Redesigning a nanobody against a DUF5666 domain-containing protein

Target, the DUF5666 domain-containing protein from a Gammaproteobacteria bacterium: MECLPRPILTFIGIAALGVATDTSAHHSVAGQYDPSNPVTVEGTIVEVLMRNPHSRIHLDITDDAGDTQTWTLEMDDVEDMAEQGVTSETLLVGDEIVVLGFPARDGSRLLHIESFQRPSDGLEYEDD

Starting nanobody, numbered sequentially along the chain: EVQLVESGGGLVQAGGSLRLSCVASGIDIEELFLAWYRQPPGNERDWVATIEDKVPVYADSVKGRFTVSRDNAKNTLYLQMNSLEPEDTATYYCWDLDNKIWGQGTLVTVSS

Modelled complex:
Amino acid sequence: MECLPRPILTFIGIAALGVATDTSAHHSVAGQYDPSNPVTVEGTIVEVLMRNPHSRIHLDITDDAGDTQTWTLEMDDVEDMAEQGVTSETLLVGDEIVVLGFPARDGSRLLHIESFQRPSDGLEYEDD
Amino acid sequence: EVQLVESGGGLVQAGGSLRLSCVASGIDIEELFLAWYRQPPGNERDWVATIEDKVPVYADSVKGRFTVSRDNAKNTLYLQMNSLEPEDTATYYCWDLDNKIWGQGTLVTVSS
Repeated sequence: MECLPRPILTFIGIAALGVATDTSAHHSVAGQYDPSNPVTVEGTIVEVLMRNPHSRIHLDITDDAGDTQTWTLEMDDVEDMAEQGVTSETLLVGDEIVVLGFPARDGSRLLHIESFQRPSDGLEYEDD
Repeated sequence: EVQLVESGGGLVQAGGSLRLSCVASGIDIEELFLAWYRQPPGNERDWVATIEDKVPVYADSVKGRFTVSRDNAKNTLYLQMNSLEPEDTATYYCWDLDNKIWGQGTLVTVSS
């Protein structure tokens, strides 16, 4: 009588019938940006626009191939930023920052801020 | 009522050029965050370019061929499209990212 070795068969063909959930296009933050896909980037500031209801920072980011792309970082309002020491006098063109943010769902080069650090002096910002 | 109206679309041969216009009414474009999008036939709407103040940003597929600009005195956003390819065929839309307003679109057809 021969005992057959147990075959290594993973029967887990759970065909997840993934029905793509169709989110109607609404213009909320979560509708425009993907909070489930945070990214960390390092960039050089090329413009700082302190304005309400959202400040914006334009960053040059150089990828691994040496190509430089400009990204737009959507920030909070001027008062929220100033409470953490971030103003048009403290955040300047030419500064290098490390940004954690959420990219736009539509593939545009937009990030919504979660946090940033300026390594040169340790300036930090964090969106609550 | 705030509106964005695109124009300048048409039929053009590959390698040709077109300039699209987007005229705003009811709002001044001077400090707006503005974009061009396009929707190829049977496909999703794709981002083309963004401009705020003096900083333009382009999708890789159009970089070096397309130039976004605006004329605040005419309340108009422009898209200059050079070296057009058949893959550029789409309905082109302007978009106000701050106020969440789309234009109605203008059709660009690039024939080979």

All structures and effects described here came from computational predictions, and none was measured.

1. The swap L97Y, in the binder's CDR3, gave a far poorer predicted binder than the starting design, which served as the first reference. Leu97 had only grazed the target's Leu110, and with tyrosine there the complex could not be modelled reliably. The larger ring may not have fitted.

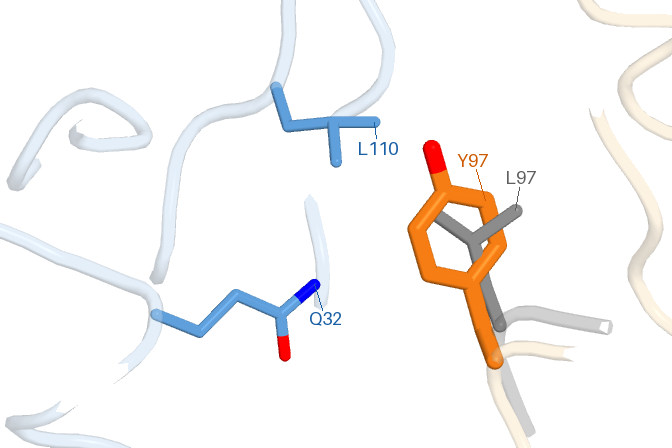
L97Y overlaid on the reference pose near Gln32 and Leu110, with the old side chain in gray, the new one in orange and target residues in blue. Dashes in these pictures mark polar contacts in a single prediction; the text counts only contacts that most of the models share.

2. Combining F33L in CDR1, K54S in CDR2 and L97Y also made a far poorer predicted binder, with no dependable pose. The binder's Phe33 had rested on the target's Arg56, Thr72 and Leu110, while its Lys54 had brushed target Glu47. Since L97Y had been damaging alone, this revealed little about the other swaps.

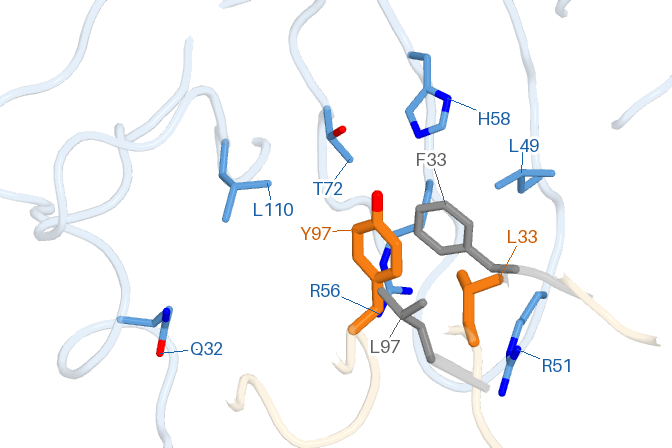
F33L and L97Y with target Gln32, Arg56, Thr72 and Leu110.

3. With F33Y, D53Q and V57Y together, the nanobody was a much poorer predicted binder. In its CDR2, Asp53 had lain against the target's Glu47 and Leu49, and Val57 against Thr70 and Arg109. All three side chains grew and the pose became uncertain, but no single swap could be blamed.

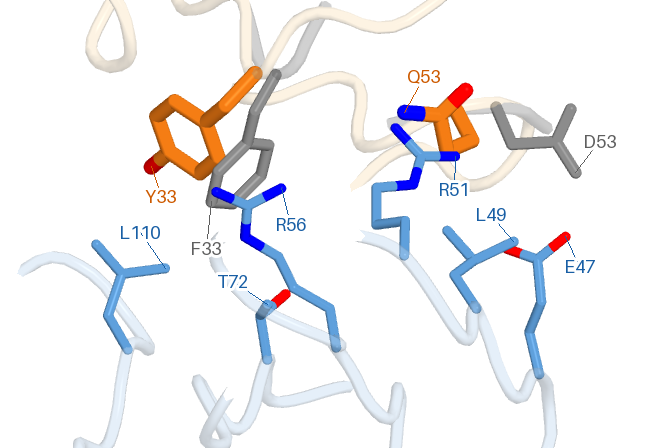
F33Y and D53Q overlaid on the reference pose near target Glu47, Leu49, Arg56 and Thr72.

4. K100L, in CDR3, produced a far poorer predicted binder. The binder's Lys100 had hydrogen-bonded to Gln32 on a target helix, which a leucine side chain cannot do. Losing that bond or the positive charge might explain why no convincing complex emerged.

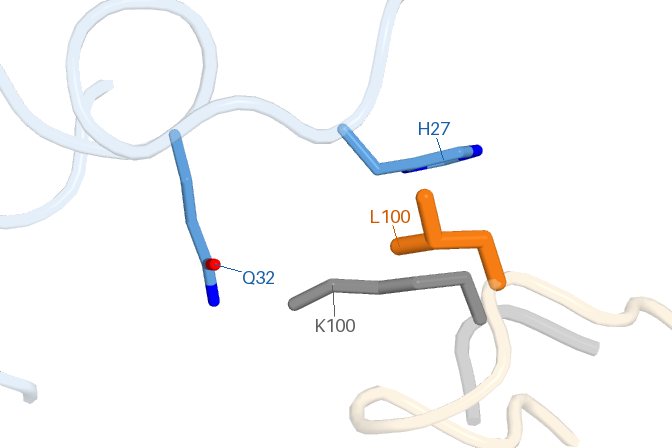
K100L overlaid on the reference pose near target His27 and Gln32.

5. The F33R variant was a much poorer predicted binder and had no reliable placement. It put a positive charge where the binder's phenyl ring had leaned on the target's Arg56, so repulsion between the two arginines was a plausible cause.

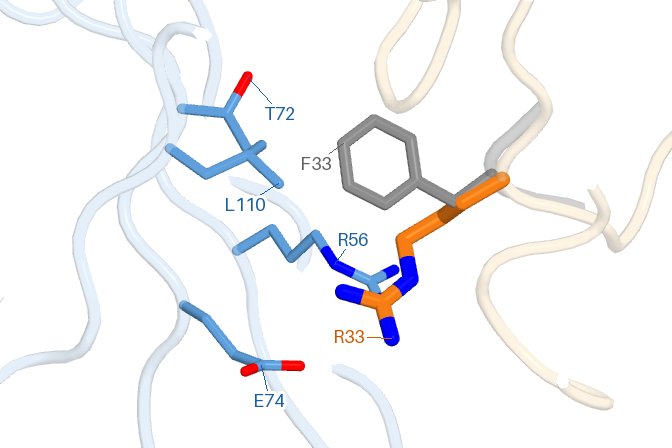
F33R overlaid on the reference pose near target Arg56, Thr72, Glu74 and Leu110.

6. E31D and F33L in CDR1, with V57I in CDR2, yielded a better predicted binder, which became the reference. The binder's Asp31 kept the backbone hydrogen bond to target Arg51. Its Leu33 still met Arg56 but gave up Thr72 and Leu110, and its Asp53 came away from Leu49. Ile57, one carbon larger than valine, added the target's Trp71 to Thr70 and Arg109. That extra packing may have helped, though the swaps were not tested separately.

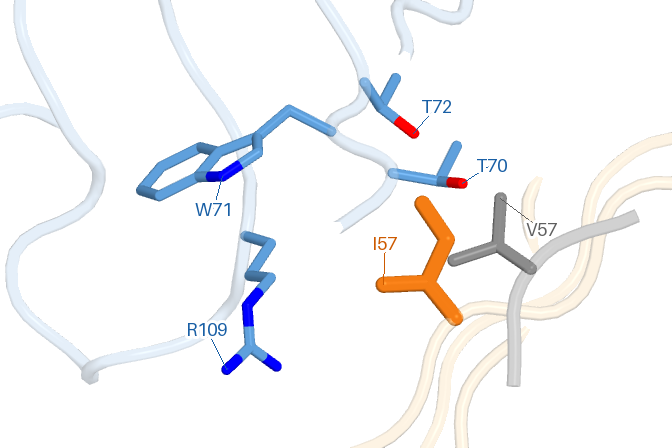
V57I with target Thr70, Trp71, Thr72 and Arg109.

7. On this new reference, L97Y gave a far poorer predicted binder, again without a trustworthy pose. The binder's Leu97 had been lightly touching the target's Gln32, Arg56, Glu74 and Leu110. Faint contacts on several sides suggested a space too confined for tyrosine.

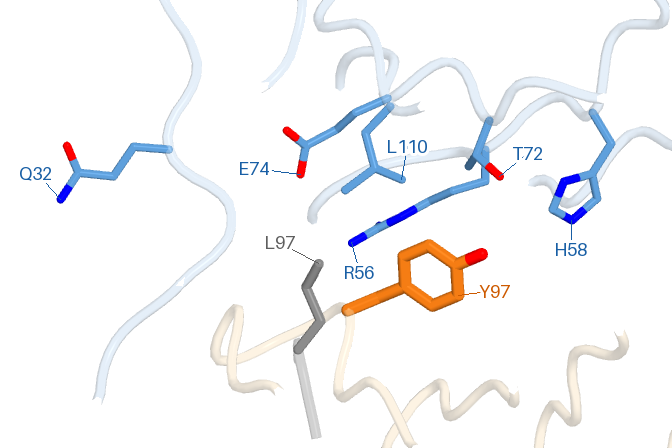
L97Y with target Gln32, Arg56, Glu74 and Leu110.

8. I57L alone made the nanobody a much poorer predicted binder. The binder's Ile57 had fitted against the target's Thr70, Trp71 and Arg109, and with leucine the docking was uncertain. The two side chains differ only in where they branch, and the contacts did not explain so large a drop.

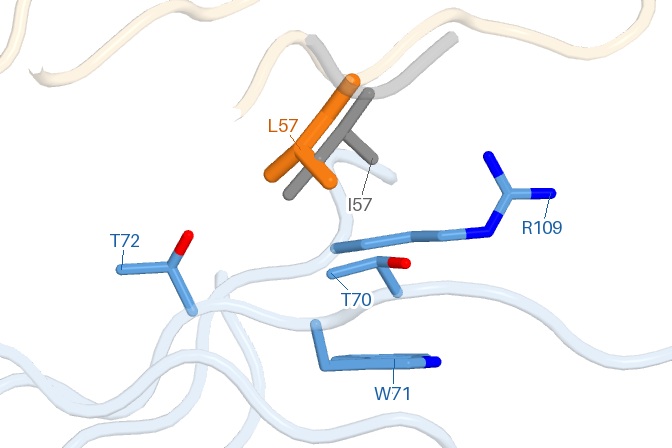
I57L with target Thr70, Trp71, Thr72 and Arg109.

9. A far poorer predicted binder came from V55A, in CDR2. The binder's Val55 had sat against Glu47 and His58 on the target's strands. Alanine, two carbons smaller, probably left that surface poorly covered, and no firm pose was found.

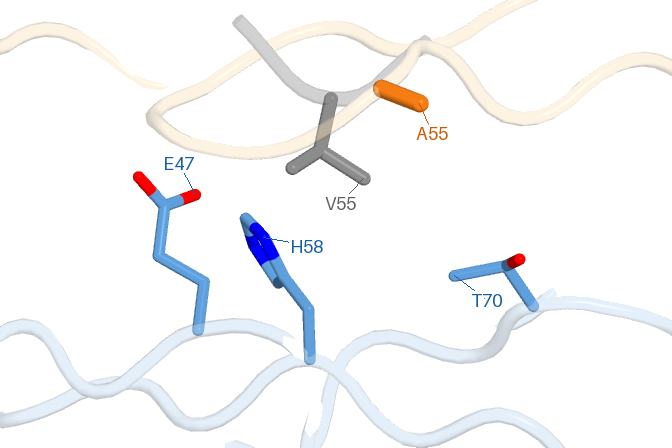
V55A overlaid on the reference pose near target Glu47, His58 and Thr70.

10. D53Y was a poorer predicted binder. The binder's Asp53 had pressed against the target's Glu47 despite their shared negative charge, whereas Tyr53 lay on Leu49 instead. Any relief from repulsion was apparently outweighed, perhaps by the ring's bulk or the lost Glu47 contact.

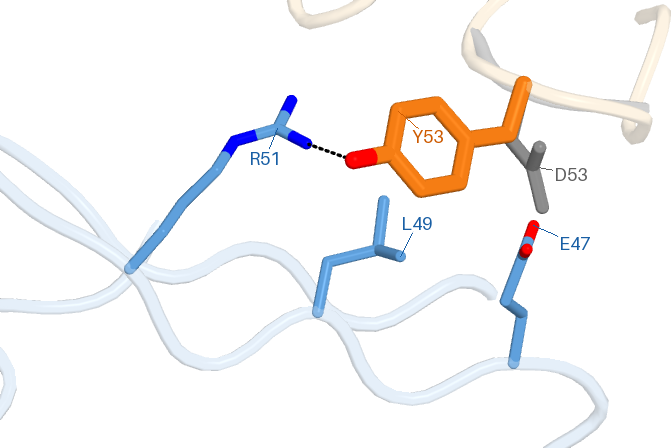
D53Y with target Glu47, Leu49 and Arg51.

11. D31Y, E52G and L97M together left a predicted binder about as good as the reference, and were not kept. The binder's Glu52, in CDR2, had formed salt bridges with target Arg51 and Arg56, hydrogen-bonded to His58 and touched Leu49; glycine lost nearly all of this. However, the binder's Asp53 moved from Glu47 to Leu49 and picked up a salt bridge to Arg51, while its Lys54 made a backbone hydrogen bond to Glu47. Tyr31 added packing against target Arg51, and Met97 against Leu110. These gains may have offset the loss.

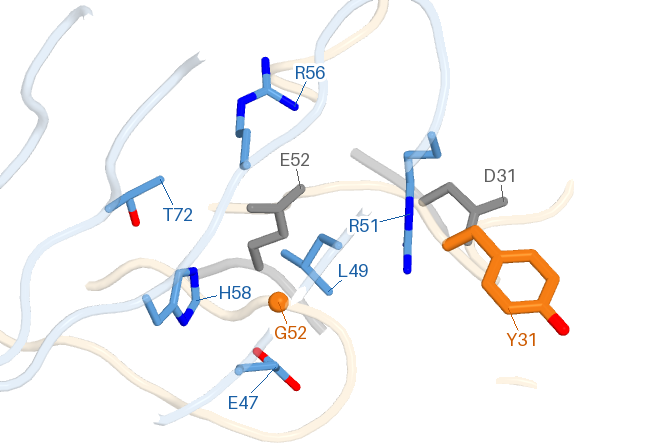
E52G and D31Y with target Leu49, Arg51, Arg56 and His58.

12. The trio E52F, A59G and D98E gave a far poorer predicted binder that could not be placed with confidence. Phenylalanine removed the charge behind the binder's Glu52 salt bridges. Its Ala59, in CDR2, had only skimmed target Arg109, while Asp98, in CDR3, had formed a salt bridge with Arg56. Both acidic partners of Arg56 thus changed at once, leaving the cause unclear.

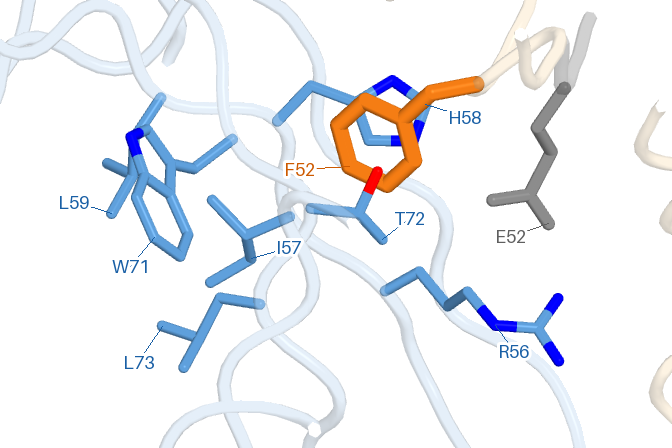
E52F overlaid on the reference pose near target Arg56, His58, Trp71 and Thr72.

13. By itself, D98E made a much poorer predicted binder, with no credible pose. Glutamate kept the charge of the binder's Asp98 but reached one carbon farther, suggesting that the salt bridge to target Arg56 depended on precise geometry. This swap alone could have accounted for the previous result.

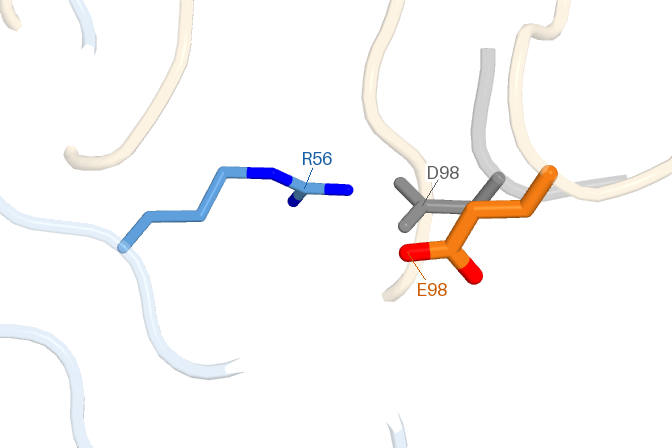
D98E overlaid on the reference pose near target Arg56.

14. L33Y turned the reference into a far poorer predicted binder with no settled pose. The binder's Leu33 had been lying against target Arg56. Because phenylalanine had been accommodated here in the starting design, tyrosine's hydroxyl was a likelier problem than its ring.

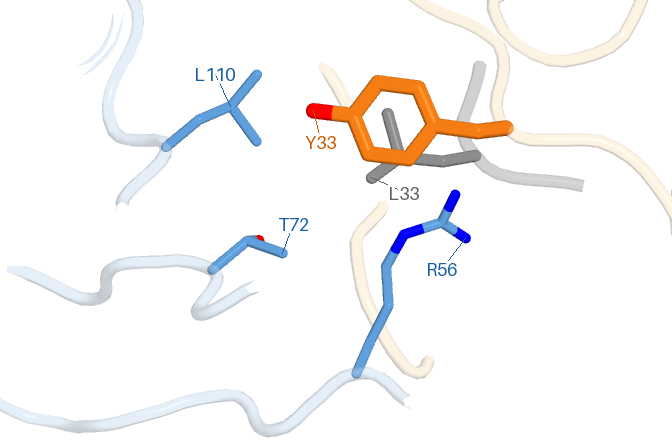
L33Y overlaid on the reference pose near target Arg56, Thr72 and Leu110.

15. D31F was a better predicted binder and took over as the reference. The binder's residue 31 made the same backbone hydrogen bond to target Arg51 before and after, so the contacts did not explain the gain. Since this swap stood alone, it did show that an acidic side chain was unnecessary there.

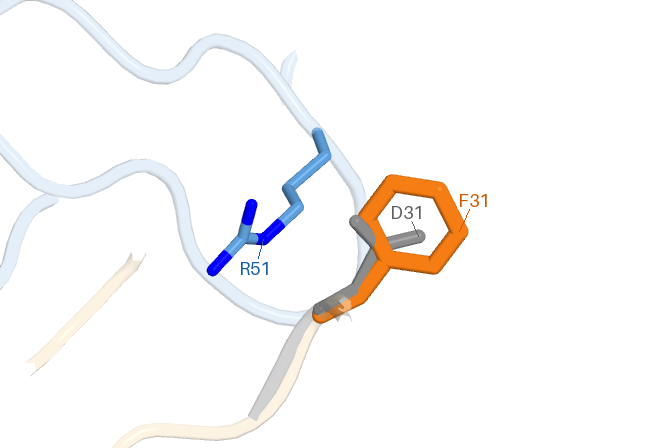
D31F with target Arg51.

16. Shortening the binder's Glu52 with E52D resulted in a poorer predicted binder. Aspartate kept the salt bridges to target Arg51 and Arg56 and the hydrogen bond to His58, but no longer reached Leu49. The binder's Asp53 now touched Leu49, and its Phe31 gained a backbone hydrogen bond to Arg56. The shorter acid may have held the same polar partners less comfortably.

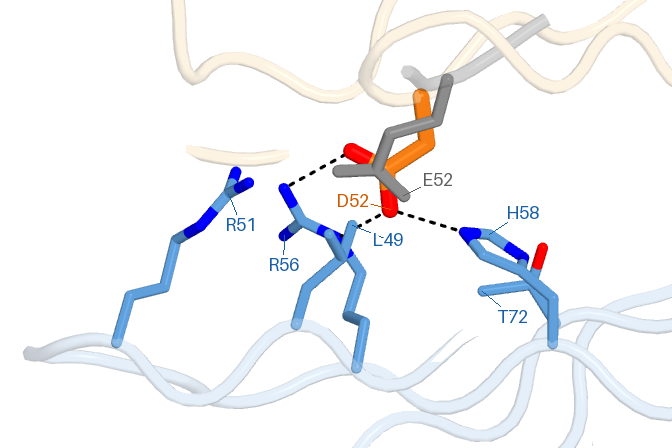
E52D with target Leu49, Arg51, Arg56 and His58.

17. With F31Y, I57L and L97N, the variant was neither a better nor a poorer predicted binder, and the reference stood. The binder's Tyr31 kept the backbone bond to target Arg51, and Leu57 retained Thr70, Trp71 and Arg109. Its Asn97 gained a hydrogen bond to target Gln32, and its framework Lys63 gained one to the backbone of Thr68. The earlier penalty for I57L therefore seemed to depend on the surrounding sequence.

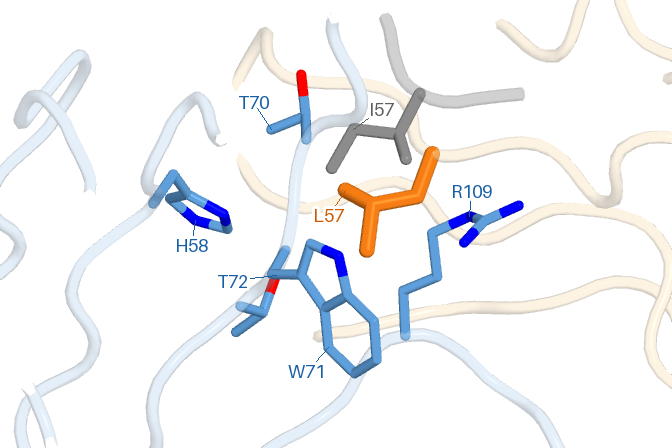
I57L with target His58, Thr70, Trp71 and Arg109.

18. P56S, in CDR2, gave a better predicted binder and was adopted as the reference. Neither proline nor serine at this binder position made steady contact with the target. Nearby, though, the binder's Asp53 regained target Leu49, and its Lys54 settled against Glu47. Removing proline's backbone constraint may have let the loop sit more closely.

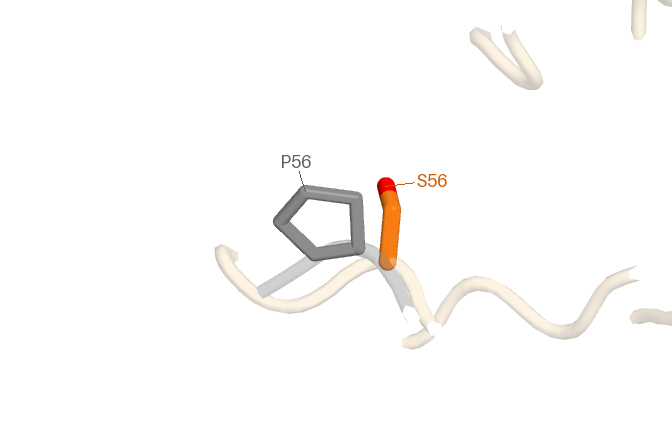
P56S, with no target residue close enough to be drawn.

19. D53N made an essentially unchanged predicted binder and was not carried forward. The binder's Asn53 kept the packing against target Glu47 and Leu49 and replaced the like-charge encounter with a hydrogen bond to Glu47. That tidier chemistry brought no clear benefit, suggesting that the repulsion had cost little.

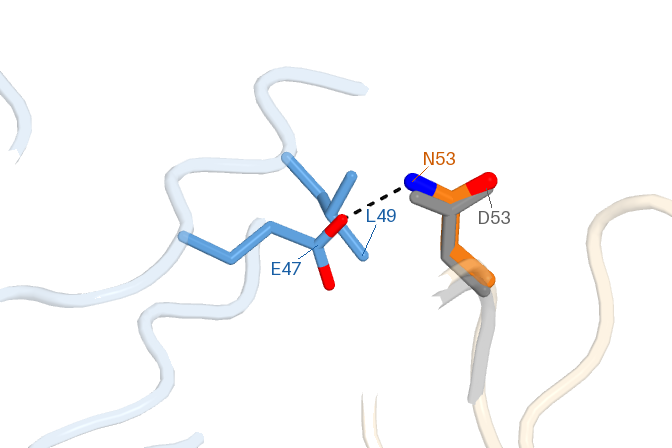
D53N with target Glu47 and Leu49.

The best design overall was variant 18. It carried E31F, F33L, P56S and V57I relative to the start and was a far better predicted binder, with a confidently modelled interface.

Final sequence: EVQLVESGGGLVQAGGSLRLSCVASGIDIEFLLLAWYRQPPGNERDWVATIEDKVSIYADSVKGRFTVSRDNAKNTLYLQMNSLEPEDTATYYCWDLDNKIWGQGTLVTVSS

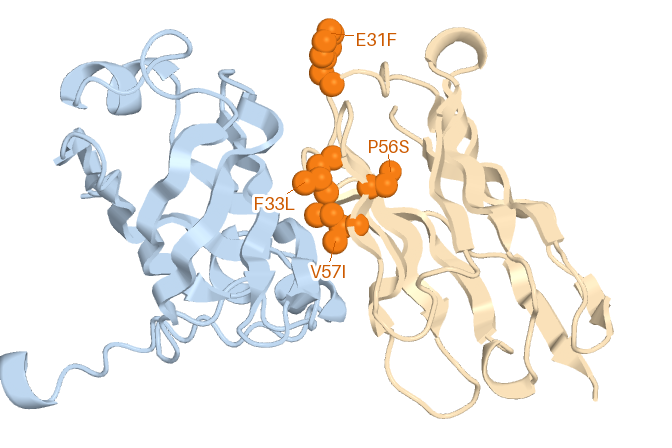
The whole final complex, with the target in pale blue, the binder in pale orange and side chains that differ from the start as orange spheres.

Against this target, the predictions favored acidic side chains of the right length facing its arginines: the binder's Glu52 for Arg51, Arg56 and nearby His58, and Asp98 for Arg56. Glu52 could be given up without loss only in a variant that gained other contacts. They also favored modest hydrophobic side chains against the target's strands, with Leu33 on Arg56, Val55 on Glu47 and His58, and Ile57 on Thr70 and Trp71. Phenylalanine beat aspartate at binder position 31, serine beat proline at 56, and either aspartate or asparagine suited 53.

Other contacts were never varied, so their importance remained untested. The binder's Tyr37 hydrogen-bonded to target Asp106, its Trp47 covered Ser108 and Arg109, and its Tyr58 backbone and Asp60 also held Arg109.

On the binder, the predictions argued against tyrosine at 33, 53 or 97, arginine at 33, alanine at 55, aspartate at 52 and glutamate at 98. They also disfavored leucine as a lone swap at 57 or 100, although Lys100's bond to target Gln32 was absent from the final model.